Designing a minibinder against a Rhizobium DUF6894 family protein

The starting design is a 66-residue minibinder with four helices. It sits around one helix of its target, a DUF6894 family protein from Rhizobium, and reaches onto the neighboring strands and loops.

Target sequence: MPKFYLHIVYADRIVPDLEGISFTDLEEAKQEARDSLPDLVAQALLSRRPDIPLAINICNANGDAVASVATDAAIPQLSPAAPPASGGGPGNGR

Starting design: PGRFAARYIALQPPPPERMSPEAIAIIRRYLSPEALLALRDFLLRRGRPDEARRMEDVAREVYFPQ

Computed backbone of the complex, before any changes:
């Protein structure tokens, strides 16, 4: 079974999947990503964290990006607003 | 939660006691009330009613603060 790496993408960072997961094929890996995104968003909210994952990027064992599953595709009722950047607050006077 | 999400969630630090104003502001910009209700329904479909109730509390905390 091929191994895929499901990296969690945030606005200002990526949390790498260092371990990887074996799936029958890419479509099964994509379905796991779709099933995981609502859990990750729910956990972020229940944990009162300030950041929400934007996507899961799926890489194969060679490091090739083979798919990306957007959070708004996994939870269609999300507001598609740009998430806060890592500190790109509006400039307002020095 | 799915096997991938459970692995990631187990690595996270324990939550703070209450939602910070910064977290509320970020959540309001990124997630609609409808999205929070969709997440509640997702949790109910997965047989996680306690978490679904907590999601309702989060929605109230974010959109109807005291």
């Amino acid at each position: 079974m091929p191994k895929f790496y499901l990296h969690i993408v945030y606005a200002d960072r990526i949390v790498p999947d260092l371990e990887g997961i074996s799936f029958t094929d890419l479509e099964e890996a994509k379905q796991e990503a779709r099933d995981s995104l609502p859990d990750l968003v729910a956990q972020a909210l229940l944990s009162r964290r300030p950041d929400i994952p934007l996507a899961i990027n799926i890489c194969n064992a060679n490091g090739d990006a083979v798919a990306s599953v957007a959070t708004d595709a996994a939870i269609p009722q999300l507001s598609p607003a740009a998430p806060p950047a890592s500190g790109g607050g509006p400039g307002n006077g020095r | 939660p799915g096997r991938f999400a459970a692995r990631y969630i187990a690595l996270q630090p324990p939550p703070p006691e209450r939602m910070s104003p910064e977290a509320i502001a970020i959540i309001r910009r990124y997630l609609s009330p409808e999205a929070l209700l969709a997440l509640r329904d997702f949790l109910l479909r997965r047989g996680r009613p306690d978490e679904a109730r907590r999601m309702e509390d989060v929605a109230r905390e974010v959109y109807f603060p005291q």

The target helix runs from Asp35 to Ser47. Binder Leu31, Leu39 and Met55 cover its nonpolar side, while binder Arg46 and Arg48 pair with its acidic end. All structures and binding outcomes here are computed predictions, and none has been measured in an experiment. Each design mutates the template, meaning the best binder so far.

1. Q: Gln12 hydrogen-bonds to target Arg49, and Met55, in the fourth helix, rests on target Ala42, Leu45 and Leu46. Is the binder predicted to be worse than the template after mutating glutamine 12 to glutamate and methionine 55 to tryptophan? A: Yes, far worse, and the template stays. The binder cannot be placed on the target with confidence. Tryptophan may be too bulky for the space that flexible methionine fills, though either mutation could be responsible.

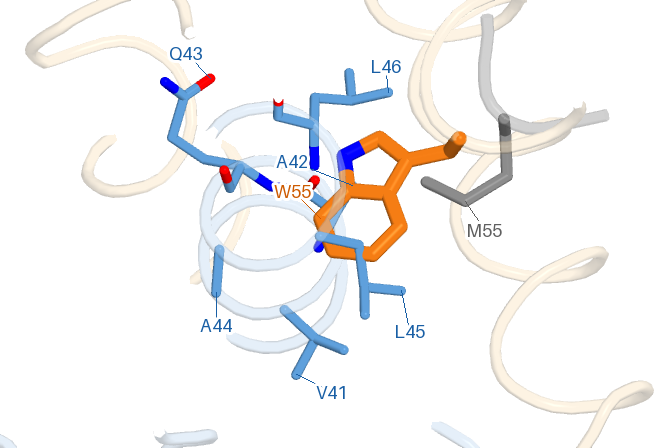
Methionine 55 to tryptophan, laid onto the template's pose, with the old side chain gray, the new one orange and target Val41 through Leu46 blue. Each close-up shows one of several predicted models, with close polar atoms joined by dashes; some don't hold up in repeat predictions, and the text doesn't count them.

2. Q: The backbone of Gly2 hydrogen-bonds to target Asp39, and Ile27, in the second helix, touches target Leu45. Is the design with glycine 2 to proline and isoleucine 27 to valine predicted to be worse at binding? A: No, it is comparable, and neither mutation is kept. Proline trades the hydrogen bond for contact with target Asp35 and Ser36, while valine touches target Leu45 and Ile52. The changes may be minor, or may offset each other.

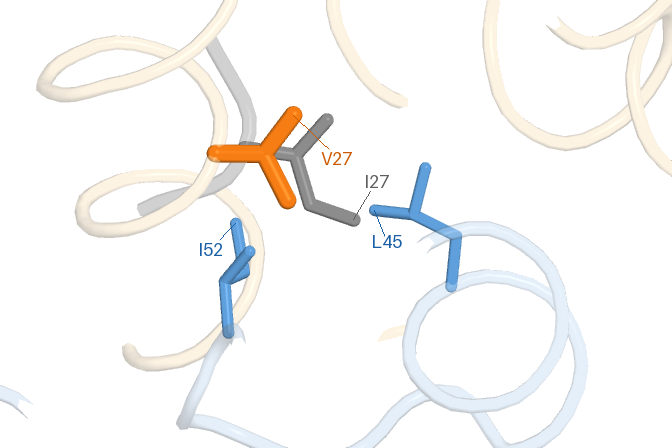
Isoleucine 27 to valine, beside target Leu45 and Ile52.

3. Q: Gly2 bonds to target Asp39, while Glu34, in the third helix, only grazes target Gln77. With glycine 2 to alanine and glutamate 34 to aspartate, is the design expected to bind less well? A: No, about as well, and the template is unchanged. Alanine loses the bond and brushes target Glu32, and aspartate still grazes Gln77. The backbone bond seems dispensable in this template.

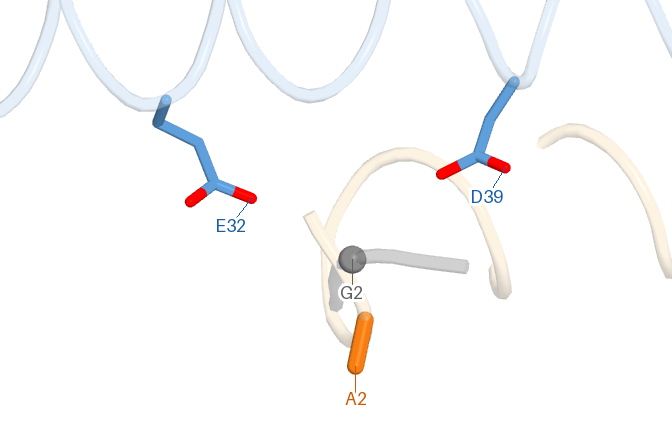
Glycine 2 to alanine, with target Glu32 and Asp39.

4. Q: Tyr30 lightly touches target Leu78 and Ser79, and Ala35 lies against that same leucine. Is predicted binding worse after tyrosine 30 to histidine and alanine 35 to lysine? A: Yes, it is worse, and both are dropped. Histidine meets target Leu54, and lysine forms a salt bridge with target Asp72, but binder Leu31 and Leu36 lose contact with target Leu78 and Leu45, respectively. The new charge pair may not repay the lost nonpolar packing.

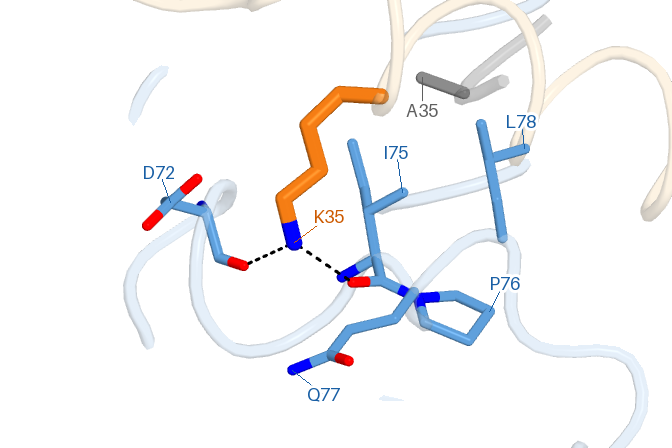
Alanine 35 to lysine, with target Asp72 and Ile75 through Leu78.

5. Q: Ile9, in the first helix, leans on target Gln43. Is the isoleucine 9 to tyrosine design worse at binding in the prediction? A: No, the two are comparable, so isoleucine stays. Tyrosine keeps the contact and adds a hydrogen bond to Gln43, but packing lost elsewhere may cancel any benefit.

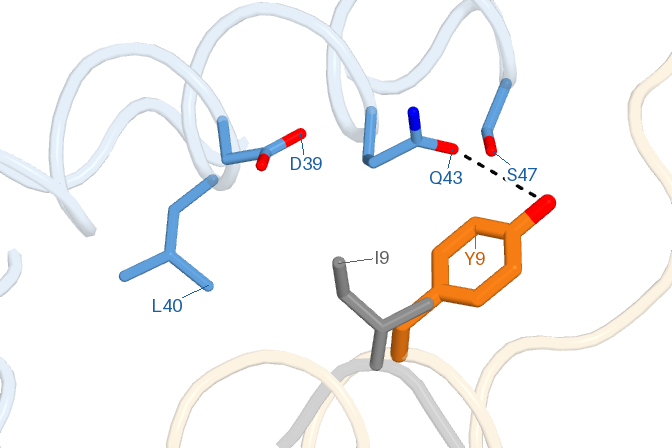
Isoleucine 9 to tyrosine, near target Asp39, Leu40, Gln43 and Ser47.

6. Q: In the first helix, Arg3 skims the surface around target Ile21, and Phe4 sits among target Leu6, Ile8, Ile21, Glu32, Ser36 and Ile56. With arginine 3 to tyrosine and phenylalanine 4 to leucine, is the design predicted to bind less well? A: No, it is predicted to bind better, and becomes the template. Tyrosine lies against Ile21, and leucine keeps Leu6 and Ser36. A ring plausibly suits nonpolar Ile21 better than a charged side chain does, though this design cannot divide the credit.

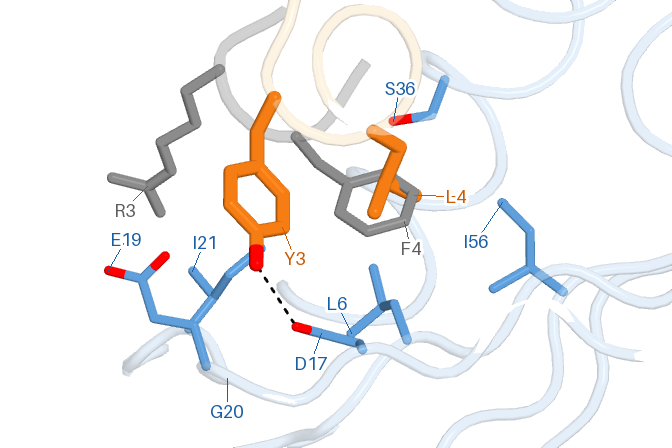
Phenylalanine 4 to leucine and arginine 3 to tyrosine, with target residues including Leu6, Ile21, Ser36 and Ile56.

7. Q: Phe42, in the third helix, covers target Pro38 and Asp39. Is the binder expected to be worse after phenylalanine 42 to tryptophan? A: No, better, and the mutation is carried forward. Tryptophan covers the same residues, while binder Tyr8 gains target Gln43 and Asp51, and binder Tyr30 gains target Ile52. The larger ring may help the whole binder settle more closely.

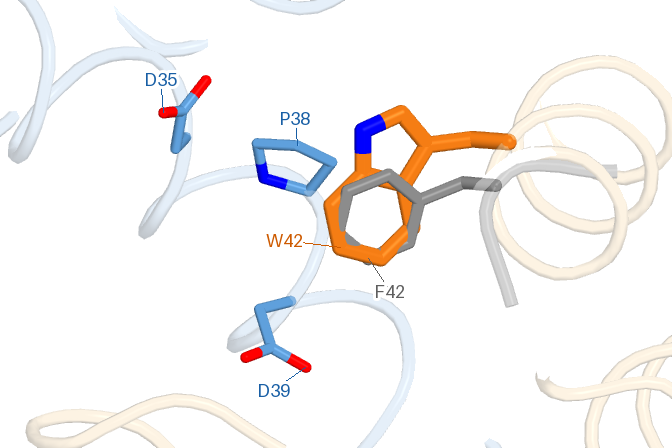
Phenylalanine 42 to tryptophan, beside target Asp35, Pro38 and Asp39.

8. Q: Tyr3 now touches target Ile21 and hydrogen-bonds to target Glu19, and Ala35 meets target Leu78. Is the design with tyrosine 3 to arginine and alanine 35 to valine predicted to be worse at binding? A: Yes, far worse, so neither is kept. Both positions retain their packing partners, but the Glu19 bond disappears, and binder Tyr8 loses contacts with target Gln43, Ala44 and Asp51. A loosened first helix is a possible cause.

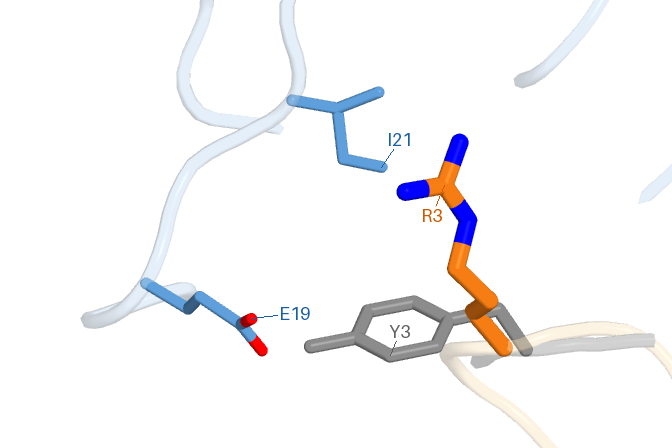
Tyrosine 3 to arginine, with target Glu19 and Ile21.

9. Q: The backbone of loop residue Glu17 bonds to target Arg48, and Ile27 touches target Leu45 and Pro50. With glutamate 17 to aspartate and isoleucine 27 to tryptophan, does the modelled design bind less well? A: No, predicted binding improves, and both mutations enter the template. Aspartate hardly reaches Arg48, but tryptophan spans target Val41, Ala44, Leu45 and Ile52 and hydrogen-bonds to the backbone of target Arg49. Its broad ring and NH group probably suit this nonpolar patch with a polar edge, although its effect is not isolated.

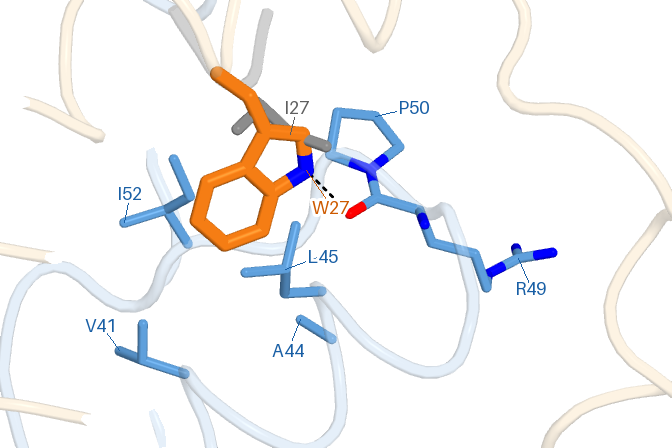
Isoleucine 27 to tryptophan, among target Val41, Ala44, Leu45, Arg49, Pro50 and Ile52.

10. Q: Ala5, in the first helix, sits against target Asp39, and Leu43, in the third, just reaches target Ala42. Is predicted binding worse after alanine 5 to leucine and leucine 43 to phenylalanine? A: Yes, far worse, and the template stands. Leucine extends to target Gln43 and phenylalanine presses on Ala42. However, binder Gly2 and Tyr8 lose their hydrogen bonds, and binder Glu51 approaches the like-charged target Asp39. The added bulk may disturb the fit around the target helix.

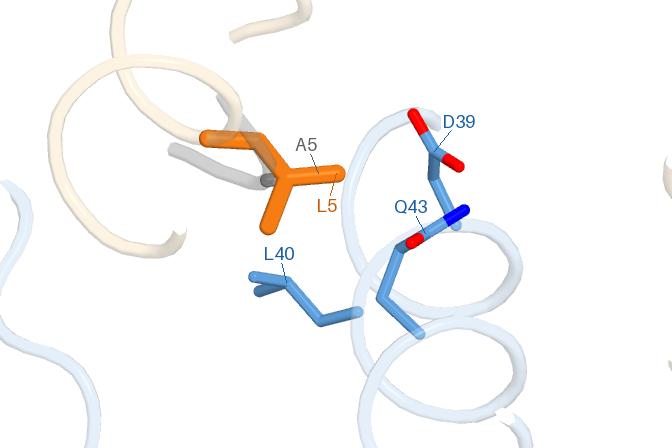
Alanine 5 to leucine, beside target Asp39, Leu40 and Gln43.

11. Q: Ala5 has target Asp39 as its packing partner. Is the design with only alanine 5 to glutamine expected to be worse at binding? A: Yes, far worse, so alanine stays. Like leucine, glutamine reaches target Gln43, and binder Gly2 again loses its bond. That loss was tolerated earlier, so it may be a symptom of crowding. Position 5 seems to need a small side chain.

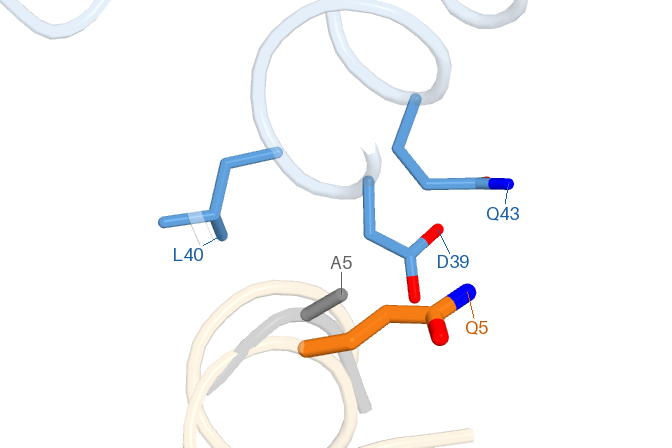
Alanine 5 to glutamine, beside target Asp39, Leu40 and Gln43.

12. Q: Trp27 covers the patch around target Val41 and Ile52, and Ala35 touches target Gln77 and Leu78. With tryptophan 27 to isoleucine and alanine 35 to valine, is the design predicted to bind less well? A: Yes, far less well, and it is set aside. Isoleucine reaches only target Leu45 and Pro50, valine keeps only Leu78, and binder Tyr30 loses target Ile52, Leu78 and Pro80. Tryptophan may anchor the second helix, but valine, also present in design 8, could share the blame.

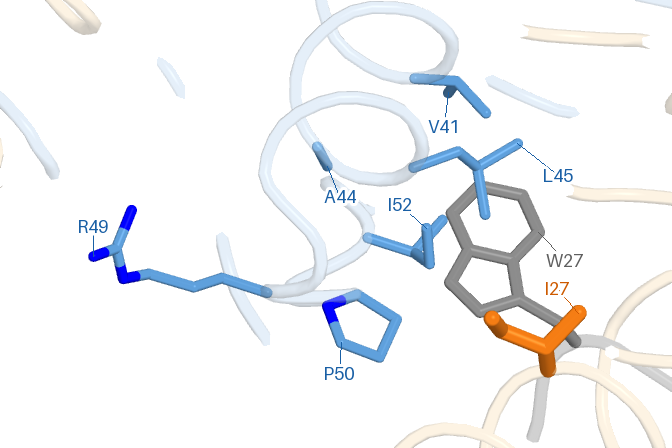
Tryptophan 27 to isoleucine, among target Val41, Ala44, Leu45, Arg49, Pro50 and Ile52.

13. Q: Tyr3 touches target Ile21 and now bonds to target Asp17, while Trp27 holds its patch and the backbone of target Arg49. Is the binder predicted to be worse after tyrosine 3 to arginine and tryptophan 27 to isoleucine? A: Yes, far worse, and both aromatic residues stay. Arginine finds no stable partner, isoleucine touches only target Leu45 and Ile52, and the binder shifts. Together, the two rings probably help fix its position.

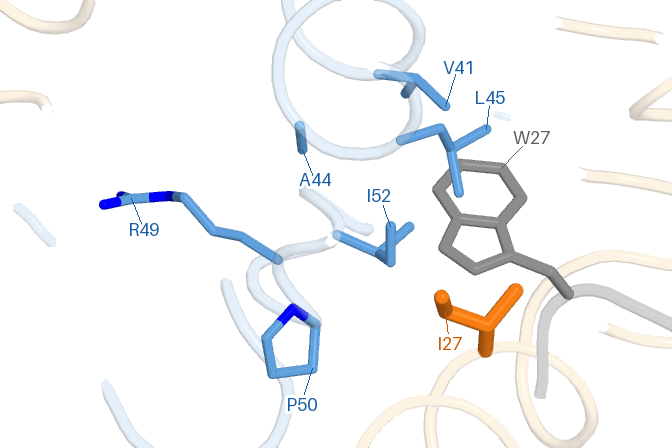
Tryptophan 27 to isoleucine, with target residues including Val41, Leu45, Arg49 and Ile52.

14. Q: Gln12 bonds to target Arg49, and Tyr30 lies across target Ile52, Leu78 and Pro80. Is the design with glutamine 12 to glutamate and tyrosine 30 to histidine worse in predicted binding? A: Yes, worse, and neither is adopted. Glutamate gains a salt bridge to Arg49, but histidine keeps only Ile52, and binder Tyr8 loses its bond to target Asp51. The smaller, more polar ring may cover this nonpolar surface less well, though histidine is never tested alone.

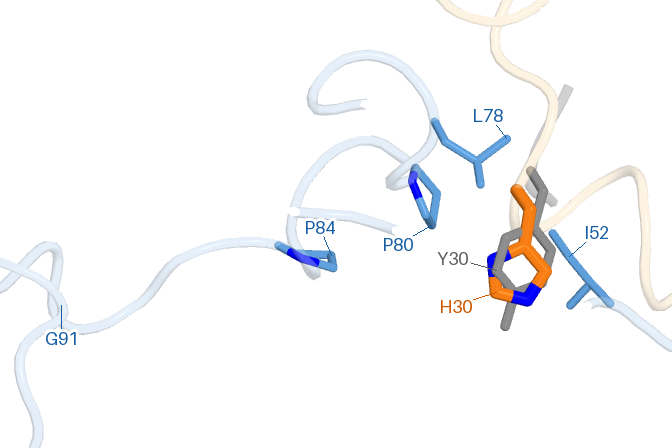
Tyrosine 30 to histidine, with target residues including Ile52, Leu78 and Pro80.

15. Q: Val58, in the fourth helix, rests against target Leu45 and Arg48. Is the valine 58 to glutamine design expected to bind less well? A: Yes, far less well, and valine remains. Glutamine hydrogen-bonds to that arginine and to the backbone of Leu45, but the binder moves, and its Pro15 and Pro16 lose target Ser47 and Arg48. A longer, polar side chain apparently makes its bonds at the expense of the surrounding fit.

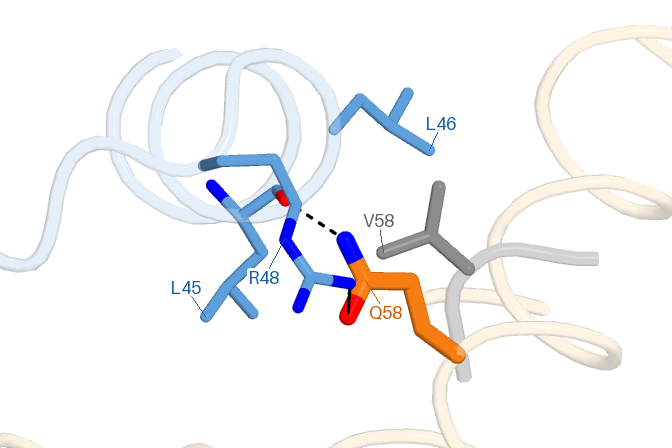
Valine 58 to glutamine, beside target Leu45, Leu46 and Arg48.

16. Q: Tyr8 touches target Leu40, Gln43 and Ala44 and hydrogen-bonds to target Asp51, while loop residue Pro15 meets target Ser47. Is predicted binding worse after tyrosine 8 to phenylalanine and proline 15 to aspartate? A: Yes, it is worse, and the template is retained. Aspartate still meets Ser47, but phenylalanine makes no lasting contact. The tyrosine hydroxyl may hold the ring in place, though losing proline's stiffness could also matter.

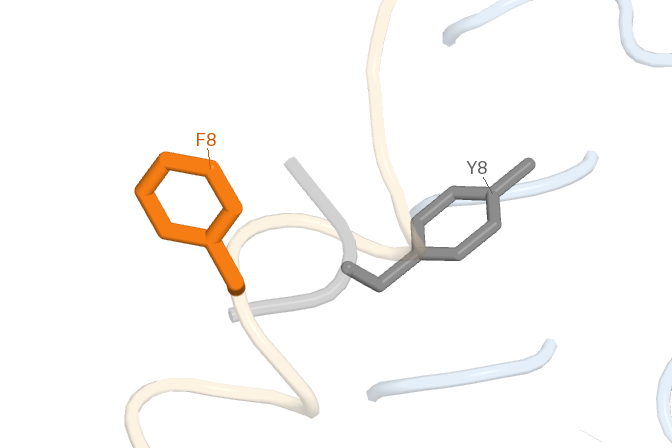
Tyrosine 8 to phenylalanine, with the template laid onto the new pose and no target residue near enough to draw.

The best design overall is design 9, predicted to bind far better than the start and with a confidently modelled interface. It carries arginine 3 to tyrosine, phenylalanine 4 to leucine, glutamate 17 to aspartate, isoleucine 27 to tryptophan and phenylalanine 42 to tryptophan.

Final design: PGYLAARYIALQPPPPDRMSPEAIAIWRRYLSPEALLALRDWLLRRGRPDEARRMEDVAREVYFPQ

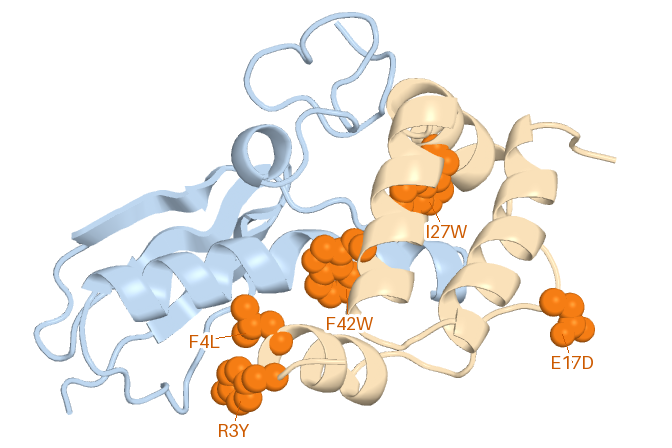
The final complex, with the target pale blue, the binder pale orange and side chains that differ from the start shown as orange spheres.

For this target, the predictions favor aromatic side chains around its helix and neighboring loops. Binder Trp27 covers the patch formed by target Val41, Ala44, Leu45 and Ile52, and binder Trp42 covers target Pro38 and Asp39. Tyrosines at binder positions 3 and 8 combine packing with hydrogen bonds to acidic residues, while binder Tyr30 and Leu4 cover largely nonpolar surface. Binder Arg48 and Glu61 supply opposite charges for target Asp39 and Arg48, respectively.

Close against the target helix, the predictions favor a small alanine at binder position 5 and a compact, nonpolar valine at 58. Less certainly, because the evidence comes from paired mutations, they favor keeping binder Ala35 and Met55. They disfavor extra bulk at these positions, and new hydrogen bonds or salt bridges that come at the cost of existing packing.